A protein surface crowded with aspartates poses a chemical problem: its carboxylates are well solvated, and a binder must compensate for the water it displaces from them. Such a site, with a few nonpolar residues among the acids, was presented by a phosphopantetheine-binding protein from Actinomycetes.

Target sequence: MTESIAIDFDTVYTLVRNVLVDLGVDGDEFHADAKFDDLDVDSLDIADLMTAIKKEYGIEIPRNELAGVTVRGFVDRVLGSAA

Starting minibinder, 92 residues: SNPDNLSAEERDEIISDFRAELQVKIDRAIENPEEAGEILRAALRFARRLKERDLDDLLERVKRILRELADEYEDFPEIAAALRRALAEIAN

Folding the sequences together gives this model.
């Protein structure tokens, strides 16, 4: 395993989960069809998540694109930006 | 970088997003006043995280936003009360 990580759904999903659970999101509420609005995330959580995504994949996603978005939708957006 | 080294632009975006998120909860409480408690909960959670990270300038901006919104929604007692209670508890 190298320092770079292969980008696929499970890899990105795990990164998002780990970041948000570390910030206090209930891991039992975290699943692909959950919306960020239902995970009790705020704008600081989003800033931390976006920082993690940029650090890991070099991708900047506008923060306002998370309105009404599920975890799956966000992971798909990250995958699409990395491809 | 991490949240503690937020640029001025990032700080503005975070506060703008917070205000927008709070406005959504206010709009819901206009239609269903019993939901005004969500305004209080969200504001307190956000403020607590700002305090934990020593982001005092953002905390002062949150207090200003809460005061401004409480005055704006003075005619909606449940909403104004939630906003003023959040402001009061943040000072503690």
């Amino acid at each position: 395993m190298t320092e770079s990580i292969a980008i696929d759904f499970d890899t990105v999903y795990t990164l998002v989960r780990n970041v948000l659970v570390d910030l206090g999101v209930d891991g039992d509420e975290f699943h692909a069809d959950a919306k960020f609005d239902d995970l009790d995330v705020d704008s600081l959580d989003i800033a931390d998540l976006m920082t993690a995504i940029k650090k890991e994949y070099g991708i900047e996603i506008p923060r306002n694109e998370l309105a009404g978005v599920t975890v799956r939708g966000f992971v798909d957006r990250v995958l699409g930006s990395a491809a | 970088s991490n949240p503690d080294n937020l640029s001025a632009e990032e700080r503005d975006e975070i506060i703008s997003d917070f205000r927008a998120e709070l406005q959504v909860k206010i709009d819901r409480a206009i239609e269903n006043p019993e939901e005004a408690g969500e305004i209080l909960r969200a504001a307190l959670r956000f403020a607590r995280r700002l305090k934990e990270r020593d982001l005092d300038d953002l905390l002062e901006r949150v207090k200003r936003i809460l005061r401004e919104l409480a005055d704006e929604y003075e005619d909606f007692p449940e909403i104004a009360a939630a906003l003023r209670r959040a402001l009061a508890e943040i000072a503690n």

All structures were predicted, and each effect reflects a computed score for the interface rather than a measurement.

On the binder's first helix, E13 and D17 met target R63, while I14 lay against target A47 and made a backbone hydrogen bond to S43. On the second helix, R41, R45, R49 and R53 formed salt bridges with the target's D40, D42, D45 and D48, and F46 and R49 covered its L44. Each mutant was made from the parent sequence, the best design up to that point.

The first mutant combined I to V at position 14, R to Q at position 41 and F to E at position 46, and was far inferior by the score. No reliable binding pose emerged. A carboxylate replacing the ring beside target D42 was plausibly repelled, although the shorter residue 14 and the lost charge near target D40 may also have mattered.

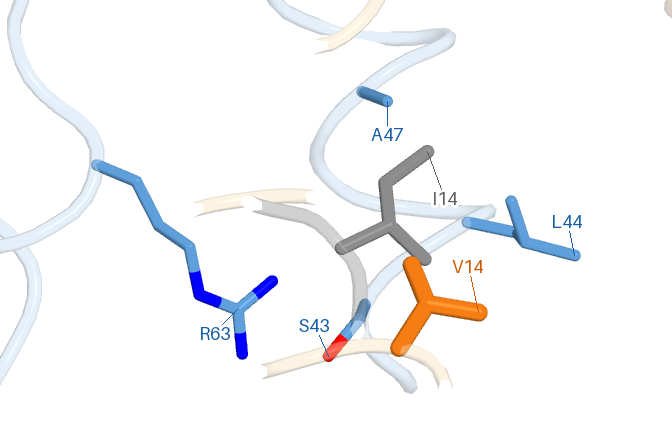
I to V at position 14 is shown near target S43, L44, A47 and R63, with the old side chain gray, the new one orange and target residues blue. These views use one predicted model apiece and draw its polar contacts as dashes; the description keeps to bonds found in a majority of the models.

Mutation of V to R at position 24 left the score essentially unchanged. Neither side chain made a persistent contact with the target, and the parent sequence was retained.

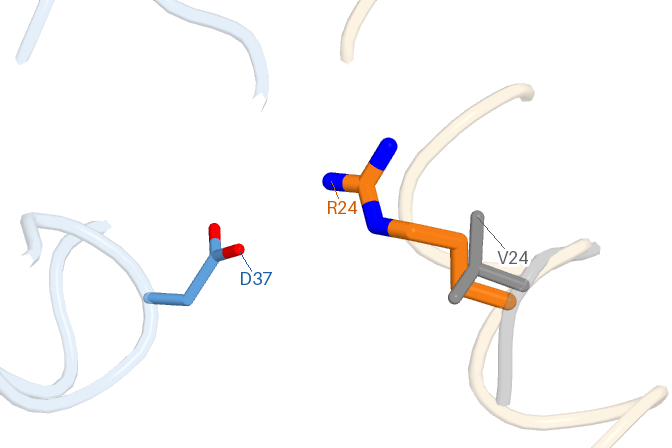
V to R at position 24 is shown with target D37.

With I to M at position 14 and D to A at position 17, the modelled interface deteriorated. The binder's placement became uncertain. Alanine could not keep the salt bridge to target R63, and methionine may have fitted less well against target A47.

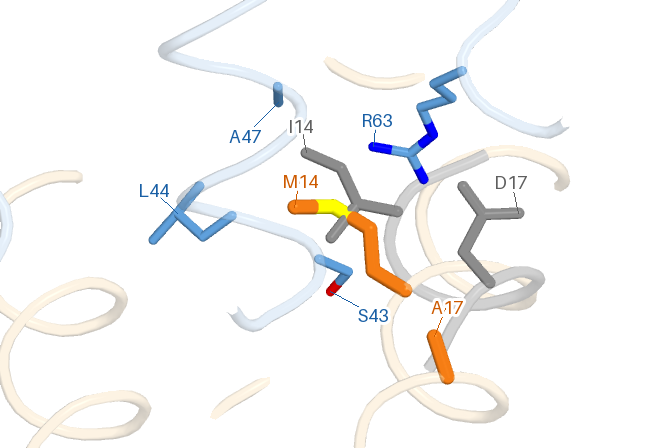
I to M at position 14 and D to A at position 17 appear beside target S43, A47 and R63.

A mutant carrying R to P at position 45 and F to L at position 46 scored as far inferior, and lacked a dependable pose. Proline removed the charge paired with target D42 and D45 and probably distorted the second helix, obscuring any effect of the leucine.

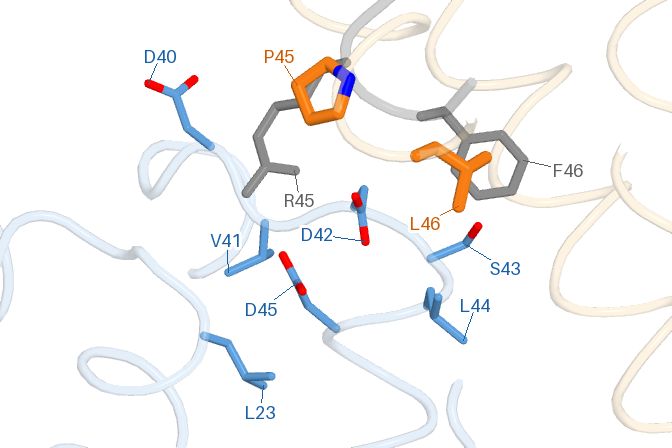
R to P at position 45 and F to L at position 46 are drawn with target D42, L44 and D45.

The modelled interface deteriorated sharply with E to N at position 21 and R to M at position 49. The prediction settled on no clear complex. Binder E21 had only grazed target D42 and S43, so losing the bridge from R49 to target D45 seemed the likelier cause.

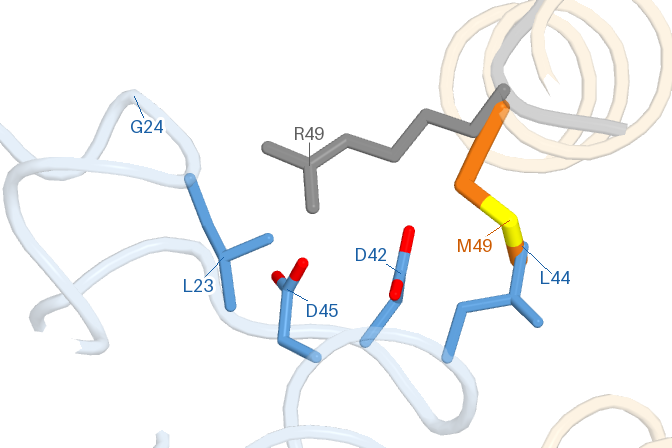
R to M at position 49 is overlaid on the earlier pose near target D42, L44 and D45.

Together, N to P at position 2, F to W at position 18 and V to R at position 24 were superior by the score, and all entered the parent sequence. The contacts did not explain the gain: P2 just reached target T51, W18 brushed target S43 as phenylalanine had, and R24 still had no lasting partner.

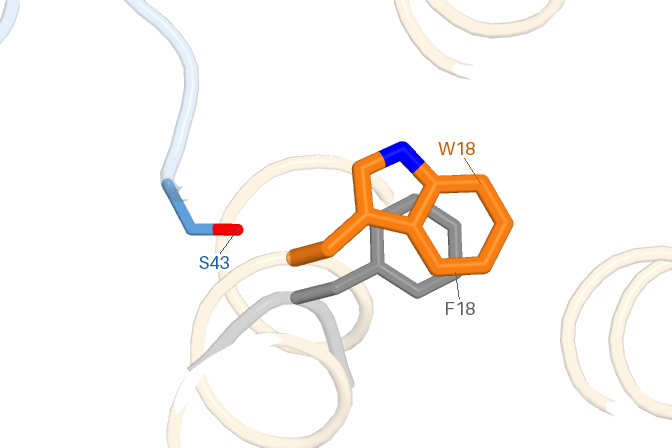
F to W at position 18 is shown with target S43.

Pairing I to M at position 14 with L to Q at position 50 gave a far inferior score. The binder could not be placed reliably. Methionine again replaced the isoleucine against target A47, while L50 had scarcely met target L44, so polar glutamine may instead have disturbed the binder's own packing.

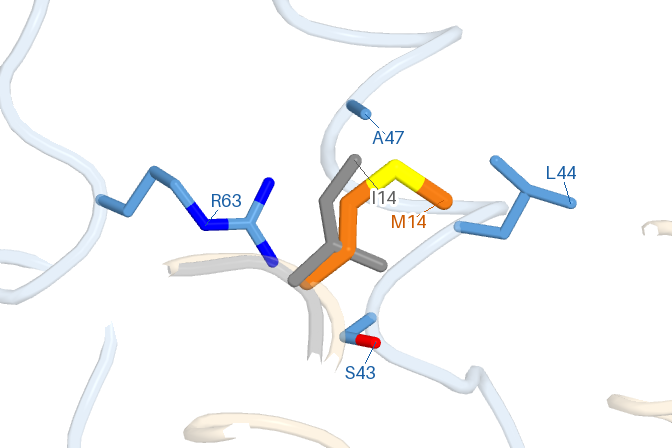
I to M at position 14 is overlaid on the earlier pose beside target S43, L44 and A47.

On mutation of E to R at position 38, the modelled interface improved, and the change was kept. The glutamate had made no stable contact, whereas arginine bridged to target D40. Binder R24 also gained a salt bridge to target D37 and packing against A67. Reversing the charge probably let this region settle closer to the acidic surface.

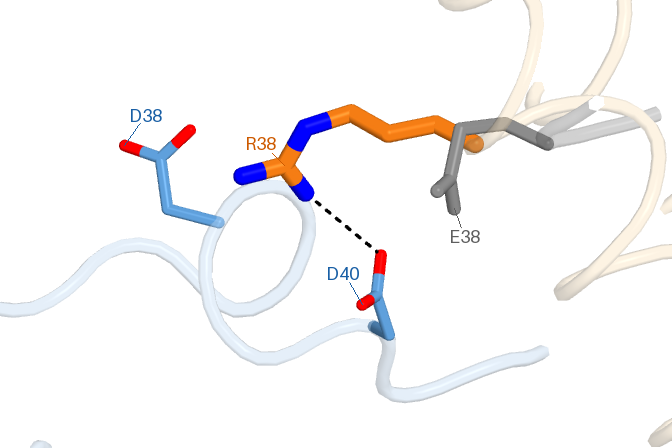
E to R at position 38 appears with target D38 and D40.

The combination of E to K at position 21, R to F at position 38 and R to Y at position 49 was far inferior by the score. No trustworthy pose remained. Aromatic rings could not replace the bridges to target D40, D45 and D48, and lysine may have upset the contacts that E21 by then made with target D42 and S43.

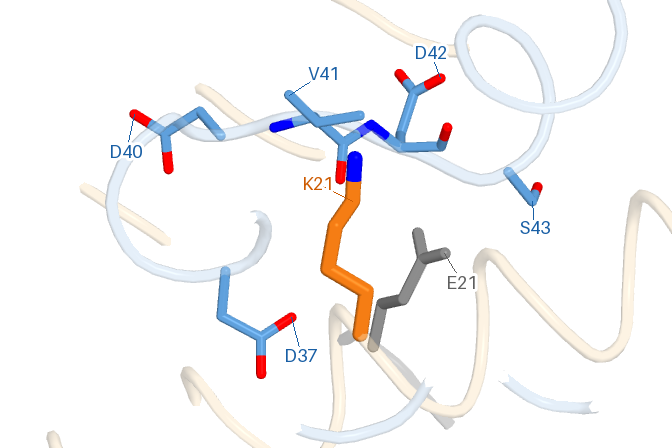
E to K at position 21 is overlaid on the earlier pose near target D40, D42 and S43.

With E to V at position 21, R to F at position 45 and R to Y at position 49, the modelled interface deteriorated greatly. Its geometry was left in doubt. Side chains that had bonded to target S43, D42, D45 and D48 gave way to uncharged, greasier ones, presumably poor substitutes for water around carboxylates.

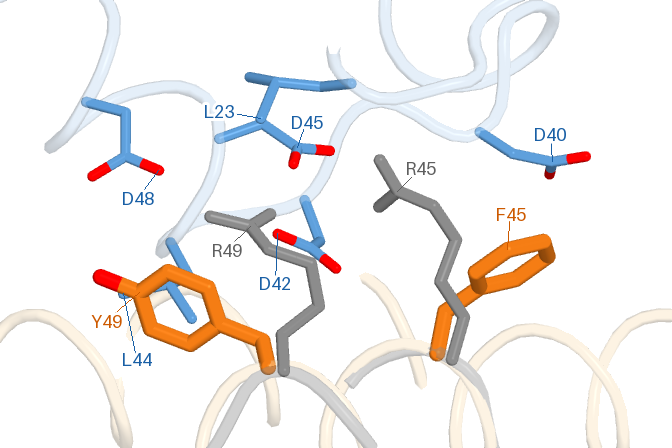
R to F at position 45 and R to Y at position 49 are overlaid on the earlier pose with target D42, L44, D45 and D48.

The mutant with P to K at position 2 and R to K at position 28 was inferior by the score. K2 only skimmed target T51, K28 lost the arginine's bridge to target D38, and binder R41 lost its bridge to target D40. Position 28 may have needed the longer reach of arginine.

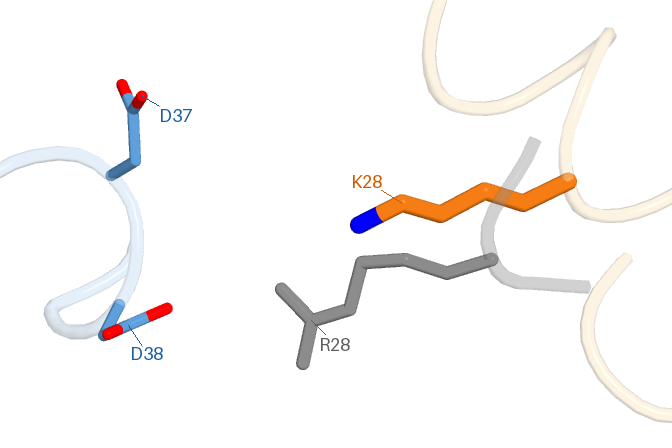
R to K at position 28 is drawn with target D37 and D38.

Changing E to P at position 10 and R to Q at position 53 made the modelled interface deteriorate. Residue 10 had no regular target contact in either form, although proline could have strained its helix. Q53 gave up the bridge to target D48 and most of the packing on L44, a more direct explanation.

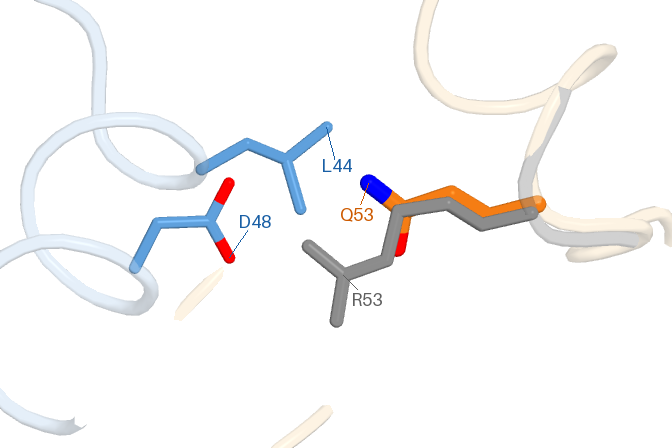
R to Q at position 53 is shown beside target L44 and D48.

Mutation of R to K at both positions 41 and 45 produced a comparable score and was not carried forward. The lysines preserved the bridges to target D40, D42 and D45, suggesting that charge mattered here more than the shape of the cation.

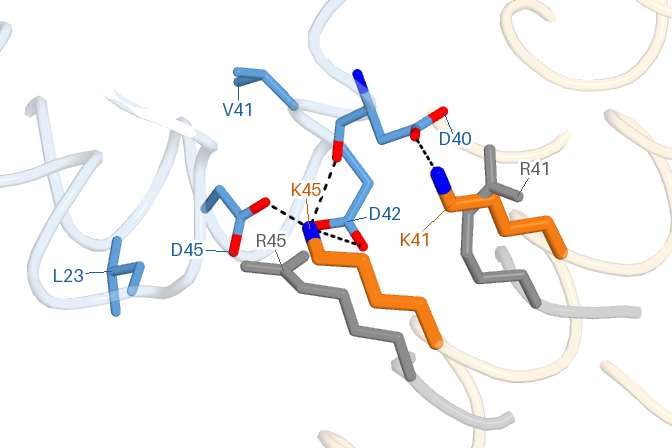
R to K at positions 41 and 45 appears with target D40, D42 and D45.

The mutations E to D at position 13, R to F at position 41 and R to A at position 45 were jointly far inferior by the score. No convincing complex was predicted. Comparison with the lysine mutant implicated the missing positive charges, though the shorter acid near target R63 could have contributed.

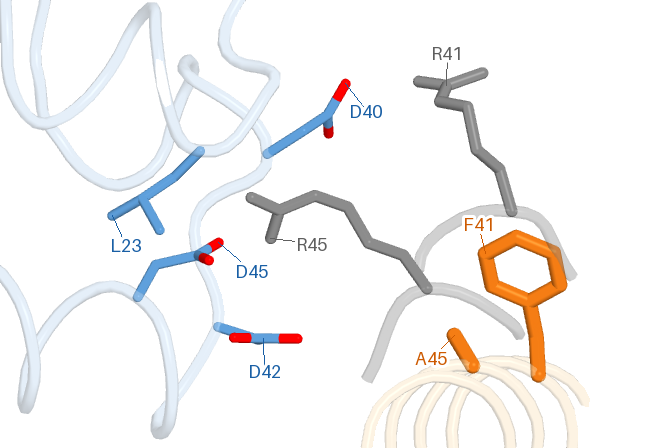
R to F at position 41 and R to A at position 45 are drawn with target D40, D42 and D45.

By itself, R to N at position 49 scored as inferior. Asparagine hydrogen bonded to target D42 and D45, whereas arginine had lain across L44 and bridged to D45 and D48. Binder I14 shifted its packing from target A47 to L44, which binder L50 also contacted. These new contacts apparently could not replace a long, charged side chain.

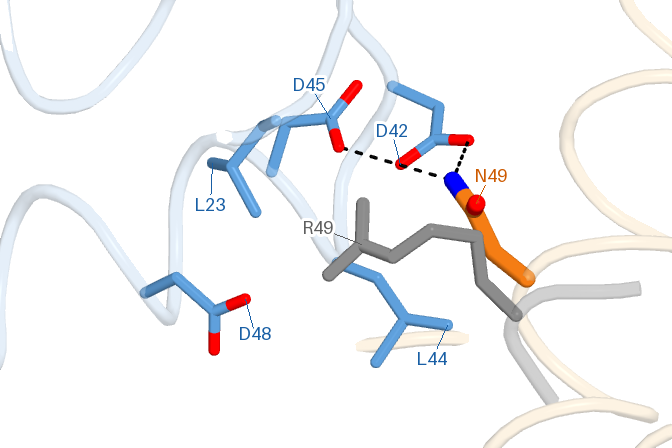
R to N at position 49 is shown among target D42, L44, D45 and D48.

The modelled interface improved with E to Q at position 13 and F to S at position 46, and both joined the parent sequence. Q13 kept only slight contact with target R63, while S46 exchanged packing on target D42 and L44 for a hydrogen bond to D42. Binder K25 gained a hydrogen bond to the backbone of target D37 and binder L55 reached target L44, although R45 lost its bridge to D42. A small hydroxyl donor plausibly suited that carboxylate better than a ring, but neither mutation was tested alone.

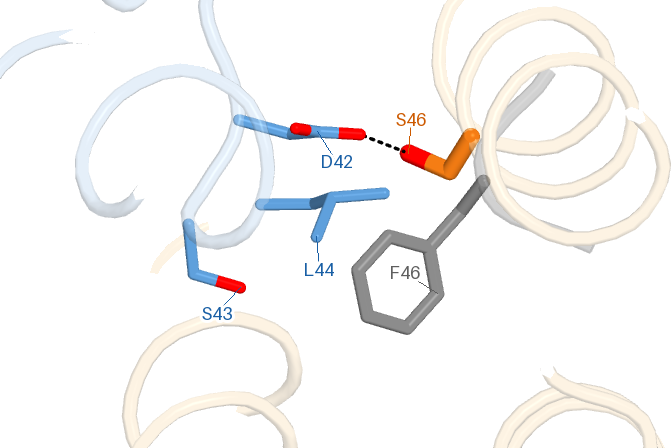
F to S at position 46 appears beside target D42, S43 and L44.

Mutation of E to Q at position 21 was inferior by the score. Glutamine kept the contact with target D42 and the hydrogen bond to the S43 backbone, added one to the V41 backbone, and no longer packed against S43. These small differences did not clearly account for the decline.

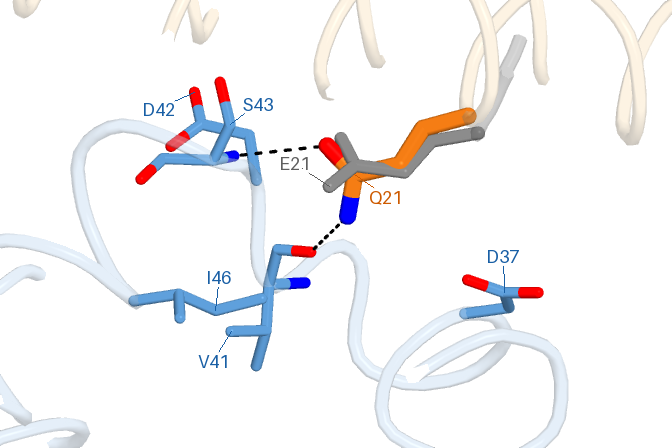
E to Q at position 21 is drawn with target V41, D42 and S43.

The best design therefore carried P2, Q13, W18, R24, R38 and S46. It was far superior to the start by the score, and in its confidently predicted interface binder R38 paired with target D38.

Final sequence: SPPDNLSAEERDQIISDWRAELQRKIDRAIENPEEAGRILRAALRSARRLKERDLDDLLERVKRILRELADEYEDFPEIAAALRRALAEIAN

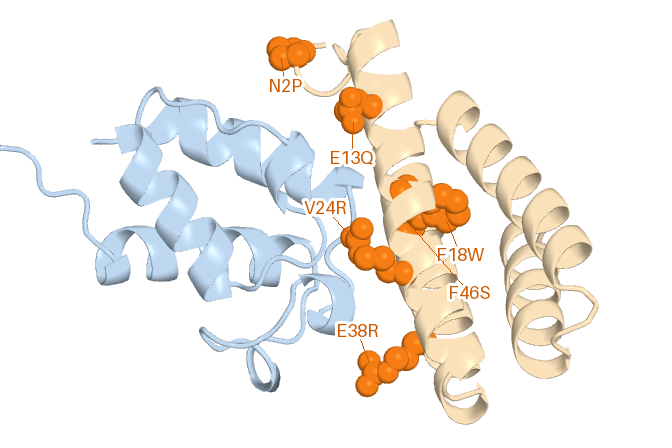
The final complex is shown with the target pale blue, the binder pale orange and side chains that differ from the start as orange spheres.

Overall, the predictions favored cations spread along both binder helices: positions 24, 25, 28, 38 and 41 facing target D37, D38 and D40, and positions 45, 49 and 53 facing target D45 and D48. Lysine sufficed at 41 and 45, whereas arginine appeared preferable at 28. At 49 and 53, arginine supplied both a charge and a long chain to lay against target L44.

Among these charges, the favored binder placed isoleucine at 14 against target A47, aspartate at 17 opposite target R63, glutamate at 21 by target S43, and serine at 46 beside target D42. The predictions disfavored neutral replacements for the bridging arginines and glutamine at 21. Helical prolines, methionine at 14, an acid at 46 and glutamine at 50 also looked best avoided, although each was seen only alongside other mutations.